Substitutions in a nanobody against a Beggiatoa DUF302 protein

The surface this nanobody covers is a patch of helices and neighbouring loops on a DUF302 domain-containing protein from Beggiatoa, where polar and hydrophobic side chains lie close together. Every structure and binding effect described here is a computer prediction, not a measurement.

The target sequence, which may be one domain of the protein: MRFLFYWLTGCLFLISNGYAEDFRLTTQKPFADVVQDIEYAIQAQNFRITSENHIGQAIRERGNAQFPLATIIHFCNLQYAETLLILEPDLLLNMPCRIAIYEDKQQVIISTPQLPATDNPTLKPLIIEINHILQTIVQTGAE

The starting nanobody: DVQLQASGGGSVQAGGSLRLSCVASQNIDLMLLVGWYRQVPGSQRERVALIVFDVIKYAGSVEGRFTISRDNAKNSIYLQMNNLKPEDSAVYYCRAAGALEYWGQGTQVTVSS

Predicted structure:
């Protein structure tokens, strides 16, 4: 009982400790189309892409020509970042926002980390909104 | 697309007071960050006061003398400046920020000793 209660205060040991979870979708769209649609959706949500790391392509170029394509896109909105960091500086560890896009078997996986849940009533609505925007971006890439 | 109109600057003697106003052309309720900044020629713009949701922060040099407020019903942001000092002389800019940010065009405050 004490271990379950302790883990529940740390957000769900069996439900994974209330941790920030990835939001993930799969799609049959070609990898290049998914990357392009995600790039567009990021900018349509008033985020700036800060870097793209084409890790799978880099591994192919080193000699593993069959390696699955994999790309990480980092992006930021400095107004959101400023607001979040004023309210909770420790959220810096969750920044910048990022989306991973990678081939797995016959499909493409799109995944983004979510900002951690909070009981802080000032911070909570903004975290929920940003997480919803991240989910919308991933959904746009999958459809 | 949101325009911020700053006003209320002027000249006062040290120890005097001014109230700055900033009126938005549209609703700014969703802009959780509002603030006032100031700039002296040749320097970078510095933060004076912010409201982030319900958290208020002041620059150390103005704390206790200045009060920021917002009135969402009037689409307005205010800065009450009391016990003004010559070093408060600057152009004051209002800001409203959400997904996008908007700045007022500035209002001059001049405090003479």
């Amino acid at each position: 009982m004490r271990f379950l209660f302790y883990w529940l205060t740390g957000c769900l040991f069996l439900i994974s400790n209330g941790y920030a979870e990835d939001f993930r979708l799969t799609t049959q769209k070609p990898f290049a189309d998914v990357v392009q649609d995600i790039e567009y959706a990021i900018q349509a949500q008033n985020f700036r892409i800060t870097s793209e790391n084409h890790i799978g392509q880099a591994i192919r170029e080193r000699g593993n020509a069959q390696f699955p394509l994999a790309t990480i896109i980092h992006f930021c909105n400095l107004q959101y970042a400023e607001t979040l960091l004023i309210l909770e500086p420790d959220l810096l560890l969750n920044m910048p926002c990022r989306i991973a896009i990678y081939e797995d078997k016959q499909q493409v996986i799109i995944s983004t980390p979510q900002l951690p849940a909070t009981d802080n009533p000032t911070l909570k609505p903004l975290i929920i909104e940003i997480n919803h925007i991240l989910q919308t971006i991933v959904q746009t890439g999958a459809e | 697309d949101v325009q911020l109109q700053a006003s209320g600057g002027g000249s006062v003697q040290a120890g005097g007071s001014l109230r700055l106003s900033c009126v938005a052309s549209q609703n700014i309720d969703l802009m959780l960050l509002v603030g006032w900044y100031r700039q002296v020629p040749g320097s970078q713009r510095e933060r004076v006061a912010l409201i982030v949701f319900d958290v208020i922060k002041y620059a150390g040099s103005v704390e206790g003398r200045f009060t920021i407020s917002r009135d969402n019903a009037k689409n307005s942001i205010y800065l009450q400046m009391n016990n003004l000092k010559p070093e408060d002389s600057a152009v004051y800019y209002c800001r409203a920020a959400g997904a996008l940010e908007y700045w007022g065009q500035g209002t001059q405050v001049t405090v003479s000793s």

Residues are numbered sequentially along each chain, not by an antibody scheme. Each mutant is made from, and compared with, the parent sequence, meaning the best design up to that point.

The binder's L33, in CDR1, rests against the target's E82. Is any binding benefit predicted from L33R?

Result: None; it is a predicted liability. The mutant has no reliable modelled pose, so its contacts are unknown. Arginine beside glutamate might seem a natural pairing, but the binder's R95 already forms a salt bridge with E82, and a second long, charged side chain may crowd the site.

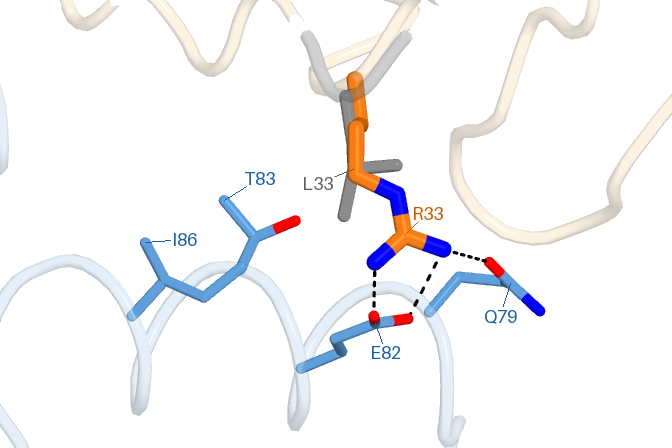
L33R near target Q79, E82, T83 and I86, with the old side chain in gray, the new one in orange and target residues in blue. The close-ups each come from a single predicted structure, whose polar contacts are dashed; some don't hold up in repeat predictions, and the text doesn't count them.

In CDR2, the binder's F53 lies against T122 in a target loop. Does F53Y cost anything in predicted binding?

Result: No cost; modelled binding holds about level. Tyrosine keeps the contact with T122, which suggests that the shared ring does the work and the hydroxyl adds little. The parent sequence keeps F53.

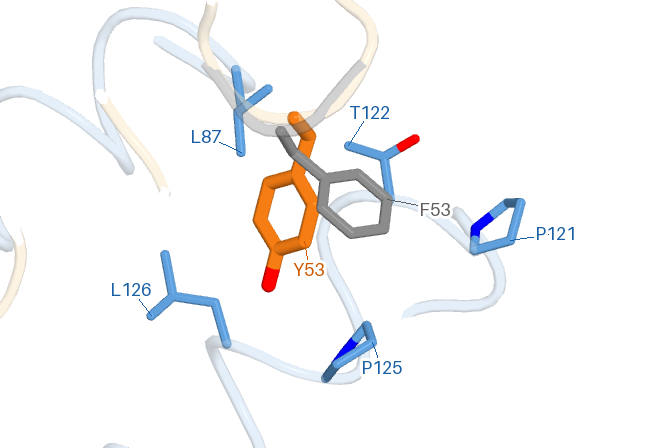
F53Y with target L87, P121, T122, P125 and L126.

The binder's E101, in CDR3, touches the target's Q79. Might the E101A mutant be expected to bind more poorly?

Result: Yes, poorer binding is expected, and the mutant cannot be placed on the target with confidence. Alanine lacks both the reach and the charge of glutamate, and either could matter beside the amide of Q79.

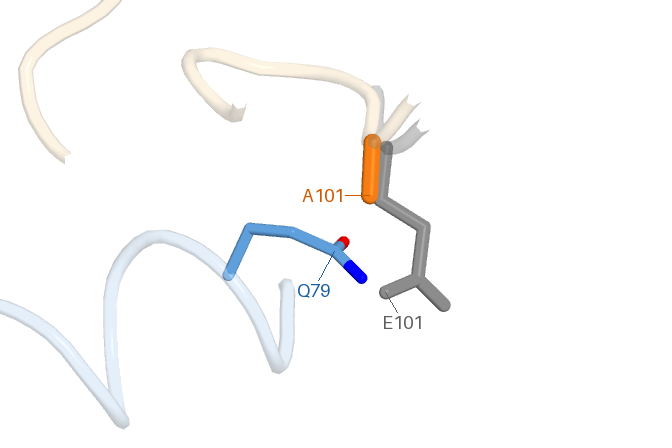
E101A beside target Q79.

The binder's L33 contacts the target's E82, and L33I swaps it for its isomer. Is predicted binding up, down or flat?

Result: Up. I33 still meets E82, and the changes appear elsewhere. The binder's L32 adds contacts with target Y80 and T83, and the backbone of its A99 gains a hydrogen bond to Q79, while its K57 slips away from I86. Isoleucine branches closer to the backbone, and this shape may let the loops settle more snugly. L33I enters the parent sequence.

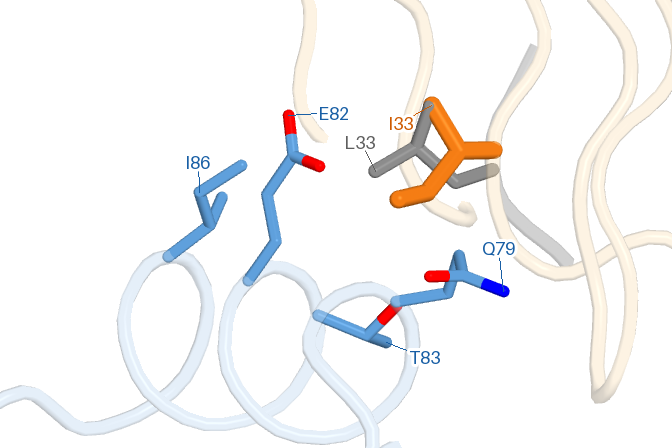
L33I among target Q79, E82, T83 and I86.

The binder's L50, in CDR2, only grazes the target's E82 and I86. Does L50M bring any predicted benefit?

Result: No benefit, no harm in the prediction. M50 now sits against I86, and the binder's K57 regains its contact there. Flexible methionine seems to fit, but added contact does not always improve a design, and L50 stays.

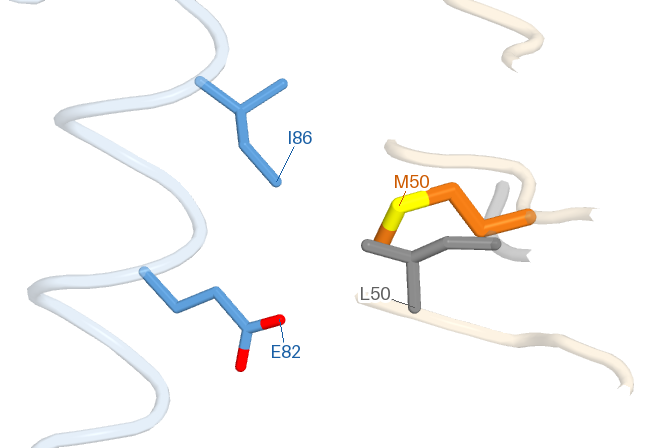
L50M next to target E82 and I86.

E101K reverses the charge of the binder's E101, which lies against the target's Q79. Does that cost any predicted binding?

Result: Yes, predicted binding falls sharply, and no dependable pose emerges. Lysine is long, yet it does badly where alanine also loses ground. Length alone is therefore probably not enough, and the negative charge seems to matter even though Q79 is neutral.

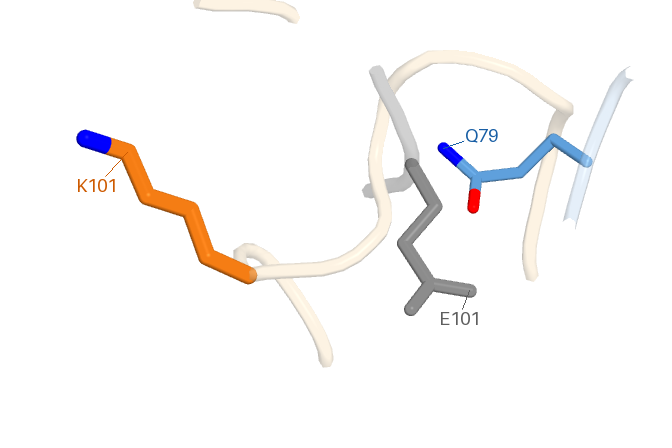
E101K beside target Q79, with the mutant laid onto the parent's pose.

In the current parent sequence, the binder's F53 touches target T83, L87 and T122. Should F53D be expected to bind more poorly?

Result: Yes, much poorer binding is expected, with no trustworthy placement on the target. Aspartate offers a short, charged group where a broad ring covered leucine and threonine side chains. Since tyrosine is tolerated, the likely requirement is a large, mostly nonpolar surface.

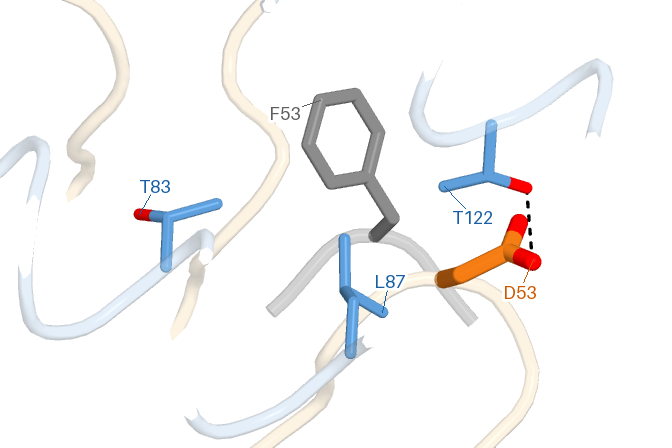
F53D with target T83, L87 and T122.

The binder's I33 sits against the target's E82. Up, down or flat: where does predicted binding go after I33T?

Result: Down, by a wide margin, and the pose becomes uncertain. Threonine branches as isoleucine does but is smaller and polar, so branching alone is evidently insufficient. With arginine also doing poorly, this position appears to favor a medium-sized hydrophobic side chain despite its acidic neighbour.

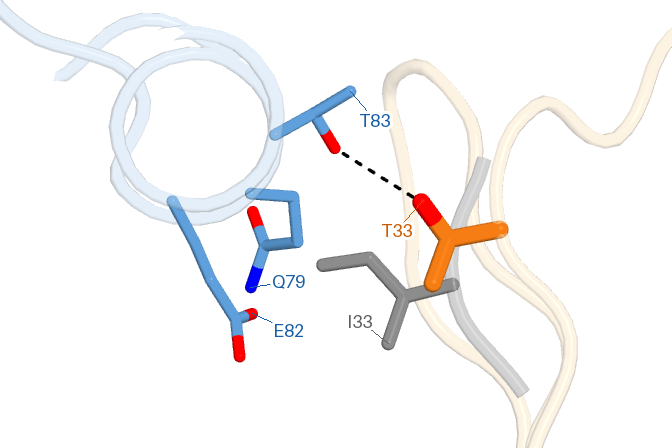
I33T near target Q79, E82 and T83.

The binder's G98, in CDR3, makes only faint contact with target N77, Q79 and Y80. Is there any predicted benefit from G98Y?

Result: None; it is a serious liability in the prediction. The modelling does not settle on a bound arrangement. A broad, rigid ring may be hard to accommodate beside Y80, though without a firm pose that remains a guess.

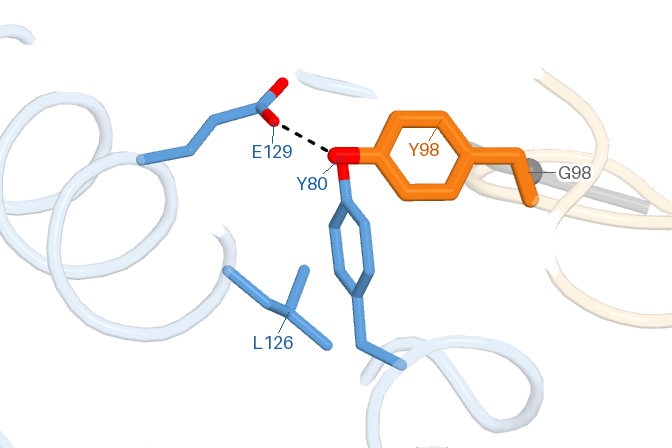
G98Y with target Y80, L126 and E129.

Next door in CDR3, the binder's A97 rests on the target's Q79. Does A97Y cost anything in modelled binding?

Result: Yes, a great deal of predicted binding is lost, and the mutant finds no convincing pose. Alanine already reaches Q79 with just a methyl group, so there is probably too little room for a tyrosine ring.

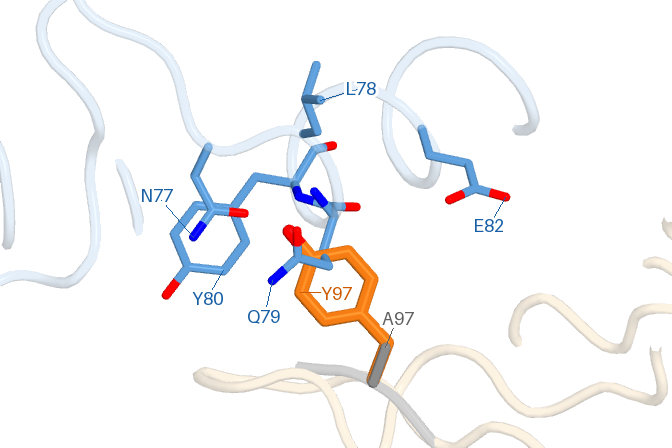
A97Y, laid onto the parent's pose, with target N77, L78, Q79, Y80 and E82.

The binder's V52, in CDR2, nestles against T83, I86 and L87 on a target helix. Might V52R be expected to bind more poorly?

Result: Yes, far poorer binding is expected, and its position on the target is unresolved. Valine is a compact match for this largely hydrophobic patch. Arginine would likely force both bulk and charge into it, which the nearby E82 apparently cannot make up for.

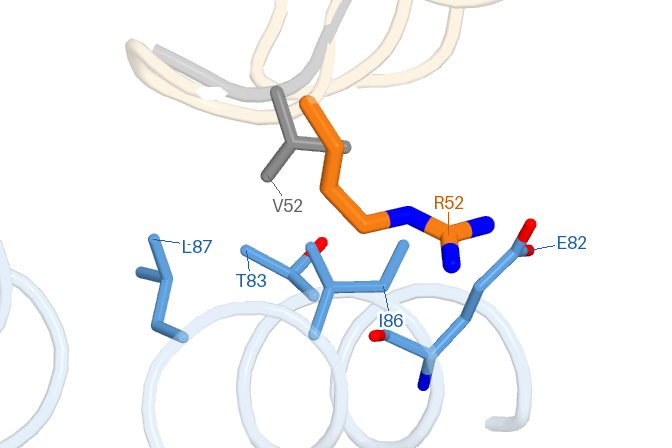
V52R, laid onto the parent's pose, with target E82, T83, I86 and L87.

The binder's A99, in CDR3, touches the target's Y80 and hydrogen bonds through its backbone to N77 and Q79. Is predicted binding up, down or flat after A99Y?

Result: Down, steeply, with no well-defined complex. Backbone hydrogen bonds require the loop to lie close to the target, and a large side chain plausibly props it away.

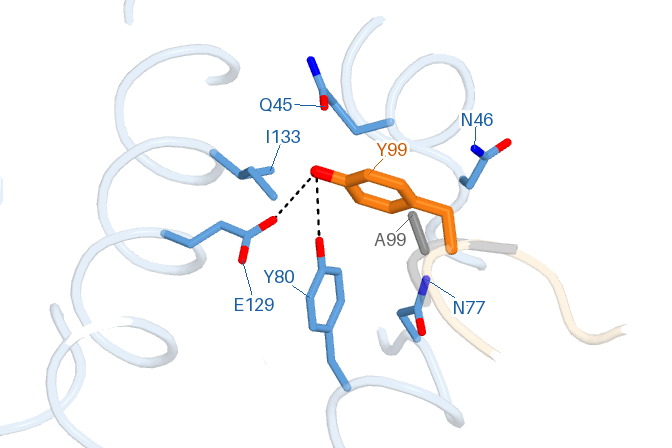
A99Y among target Q45, N46, N77, Y80, E129 and I133.

A97S adds a hydroxyl to the binder's A97, which contacts the target's Q79. Is any binding benefit predicted?

Result: None; predicted binding is weaker. S97 still touches Q79, but the backbone hydrogen bond from the binder's A99 to Q79 disappears. Even a small polar addition may nudge the loop out of position. Taken with the tyrosine result, this suggests a site suited to something both small and nonpolar.

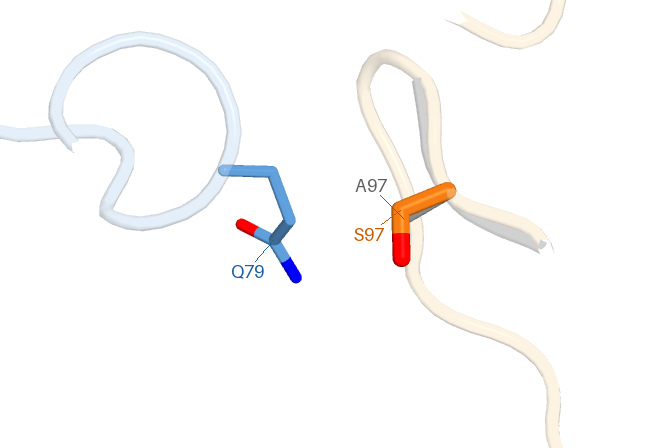
A97S beside target Q79.

The binder's G98 only brushes target N77, Q79 and Y80. Does G98K cost anything in predicted binding?

Result: No, it gains predicted binding. K98 lies along Y80 and forms a salt bridge with the target's E129. Unlike tyrosine, lysine is slender and flexible, which probably lets its carbon chain follow the ring of Y80 while its charged tip reaches the glutamate. G98K joins L33I in the parent sequence.

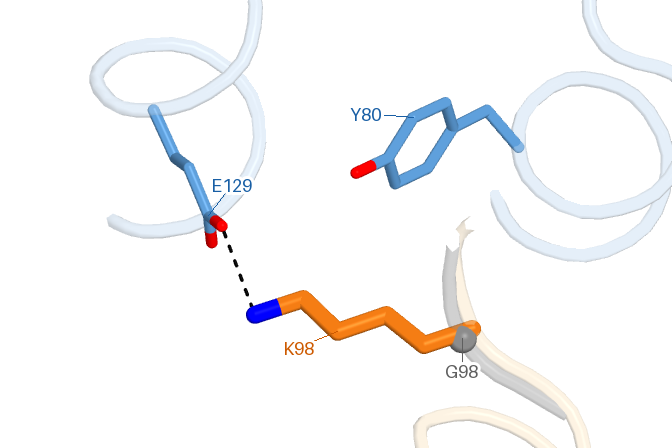
G98K with target Y80 and E129.

In CDR2, the binder's V55 leans on the target's I86. Would the V55M mutant be expected to bind more poorly?

Result: Yes, much poorer binding is expected. M55 only skims I86 and L87. The binder's V52 also loses its contact with T83, and its K98 comes off Y80. The longer side chain seems to shift the binder's seating, with effects that reach as far as CDR3.

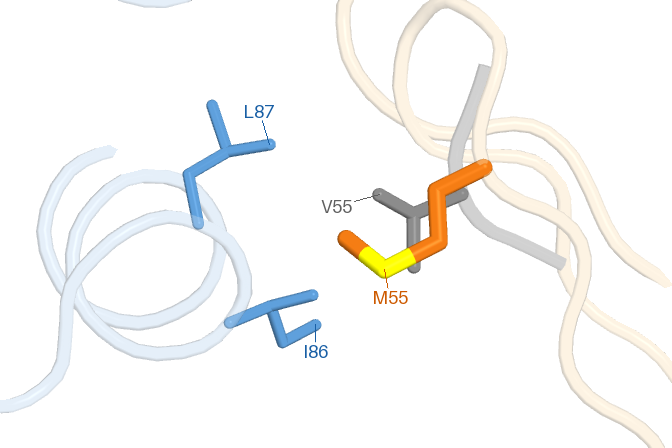
V55M next to target I86 and L87.

The binder's K57, also in CDR2, is now only marginally in contact with the target's I86. Up, down or flat: what is predicted for K57Q?

Result: Up. Q57 touches I86 just as lightly, so the contacts do not explain the gain. Removing a positive charge near a hydrophobic patch could help, but that is conjecture. K57Q is carried into the parent sequence.

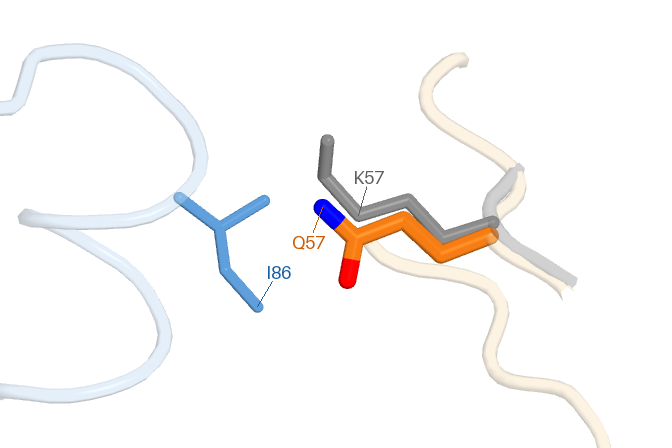
K57Q near target I86.

The binder's L100, in CDR3, rests against N46 in a target loop. Does L100I offer any predicted binding benefit?

Result: No benefit, no harm; modelled binding is about the same. I100 keeps the contact with N46, so this spot seems indifferent to where the side chain branches. L100 is retained.

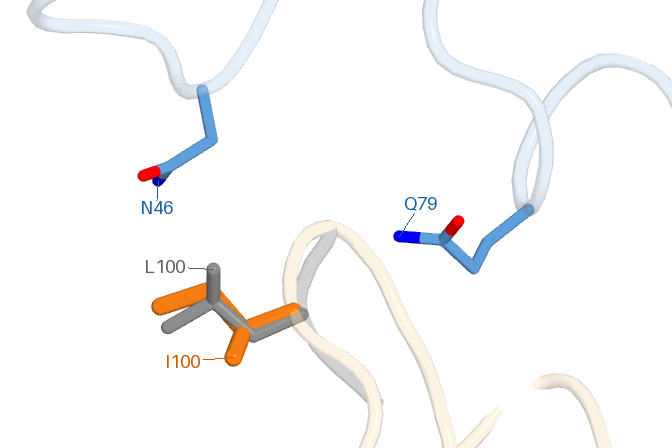
L100I with target N46 and Q79.

The best design overall carries L33I, K57Q and G98K. It is predicted to bind far better than the starting nanobody, although confidence in its modelled interface is only moderate.

Its sequence: DVQLQASGGGSVQAGGSLRLSCVASQNIDLMLIVGWYRQVPGSQRERVALIVFDVIQYAGSVEGRFTISRDNAKNSIYLQMNNLKPEDSAVYYCRAAKALEYWGQGTQVTVSS

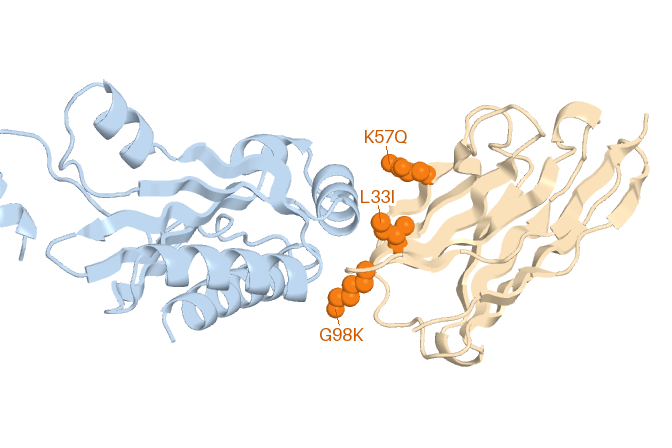
The whole final complex, with the target in pale blue, the binder in pale orange and the side chains that differ from the start as orange spheres.

What, then, does this target want from a binder? The predictions favor a close fit along the helix running from its Q79 to L87. At the hydrophobic end, they favor compact valines at binder positions 52 and 55 against I86 and its neighbours, and an aromatic ring at 53 against L87 and T122. Nearby, glutamine is preferred to lysine at 57, for unclear reasons. Isoleucine is the best residue tried at 33, beside the target's E82. The binder's R95 pairs with E82 and its L32 covers Y80, T83 and L126, though neither is tested by substitution.

In CDR3, the predictions favor alanine at 97 and 99, which appears to keep the backbone close to the target's N77 and Q79. They also favor lysine at 98 to span Y80 and E129, and glutamate at 101 beside Q79. Conservative swaps at binder positions 50, 53 and 100 make little difference. The changes to avoid are tyrosine at 97, 98 or 99, serine at 97, arginine or threonine at 33, arginine at 52, aspartate at 53, methionine at 55, and loss or reversal of the negative charge at 101.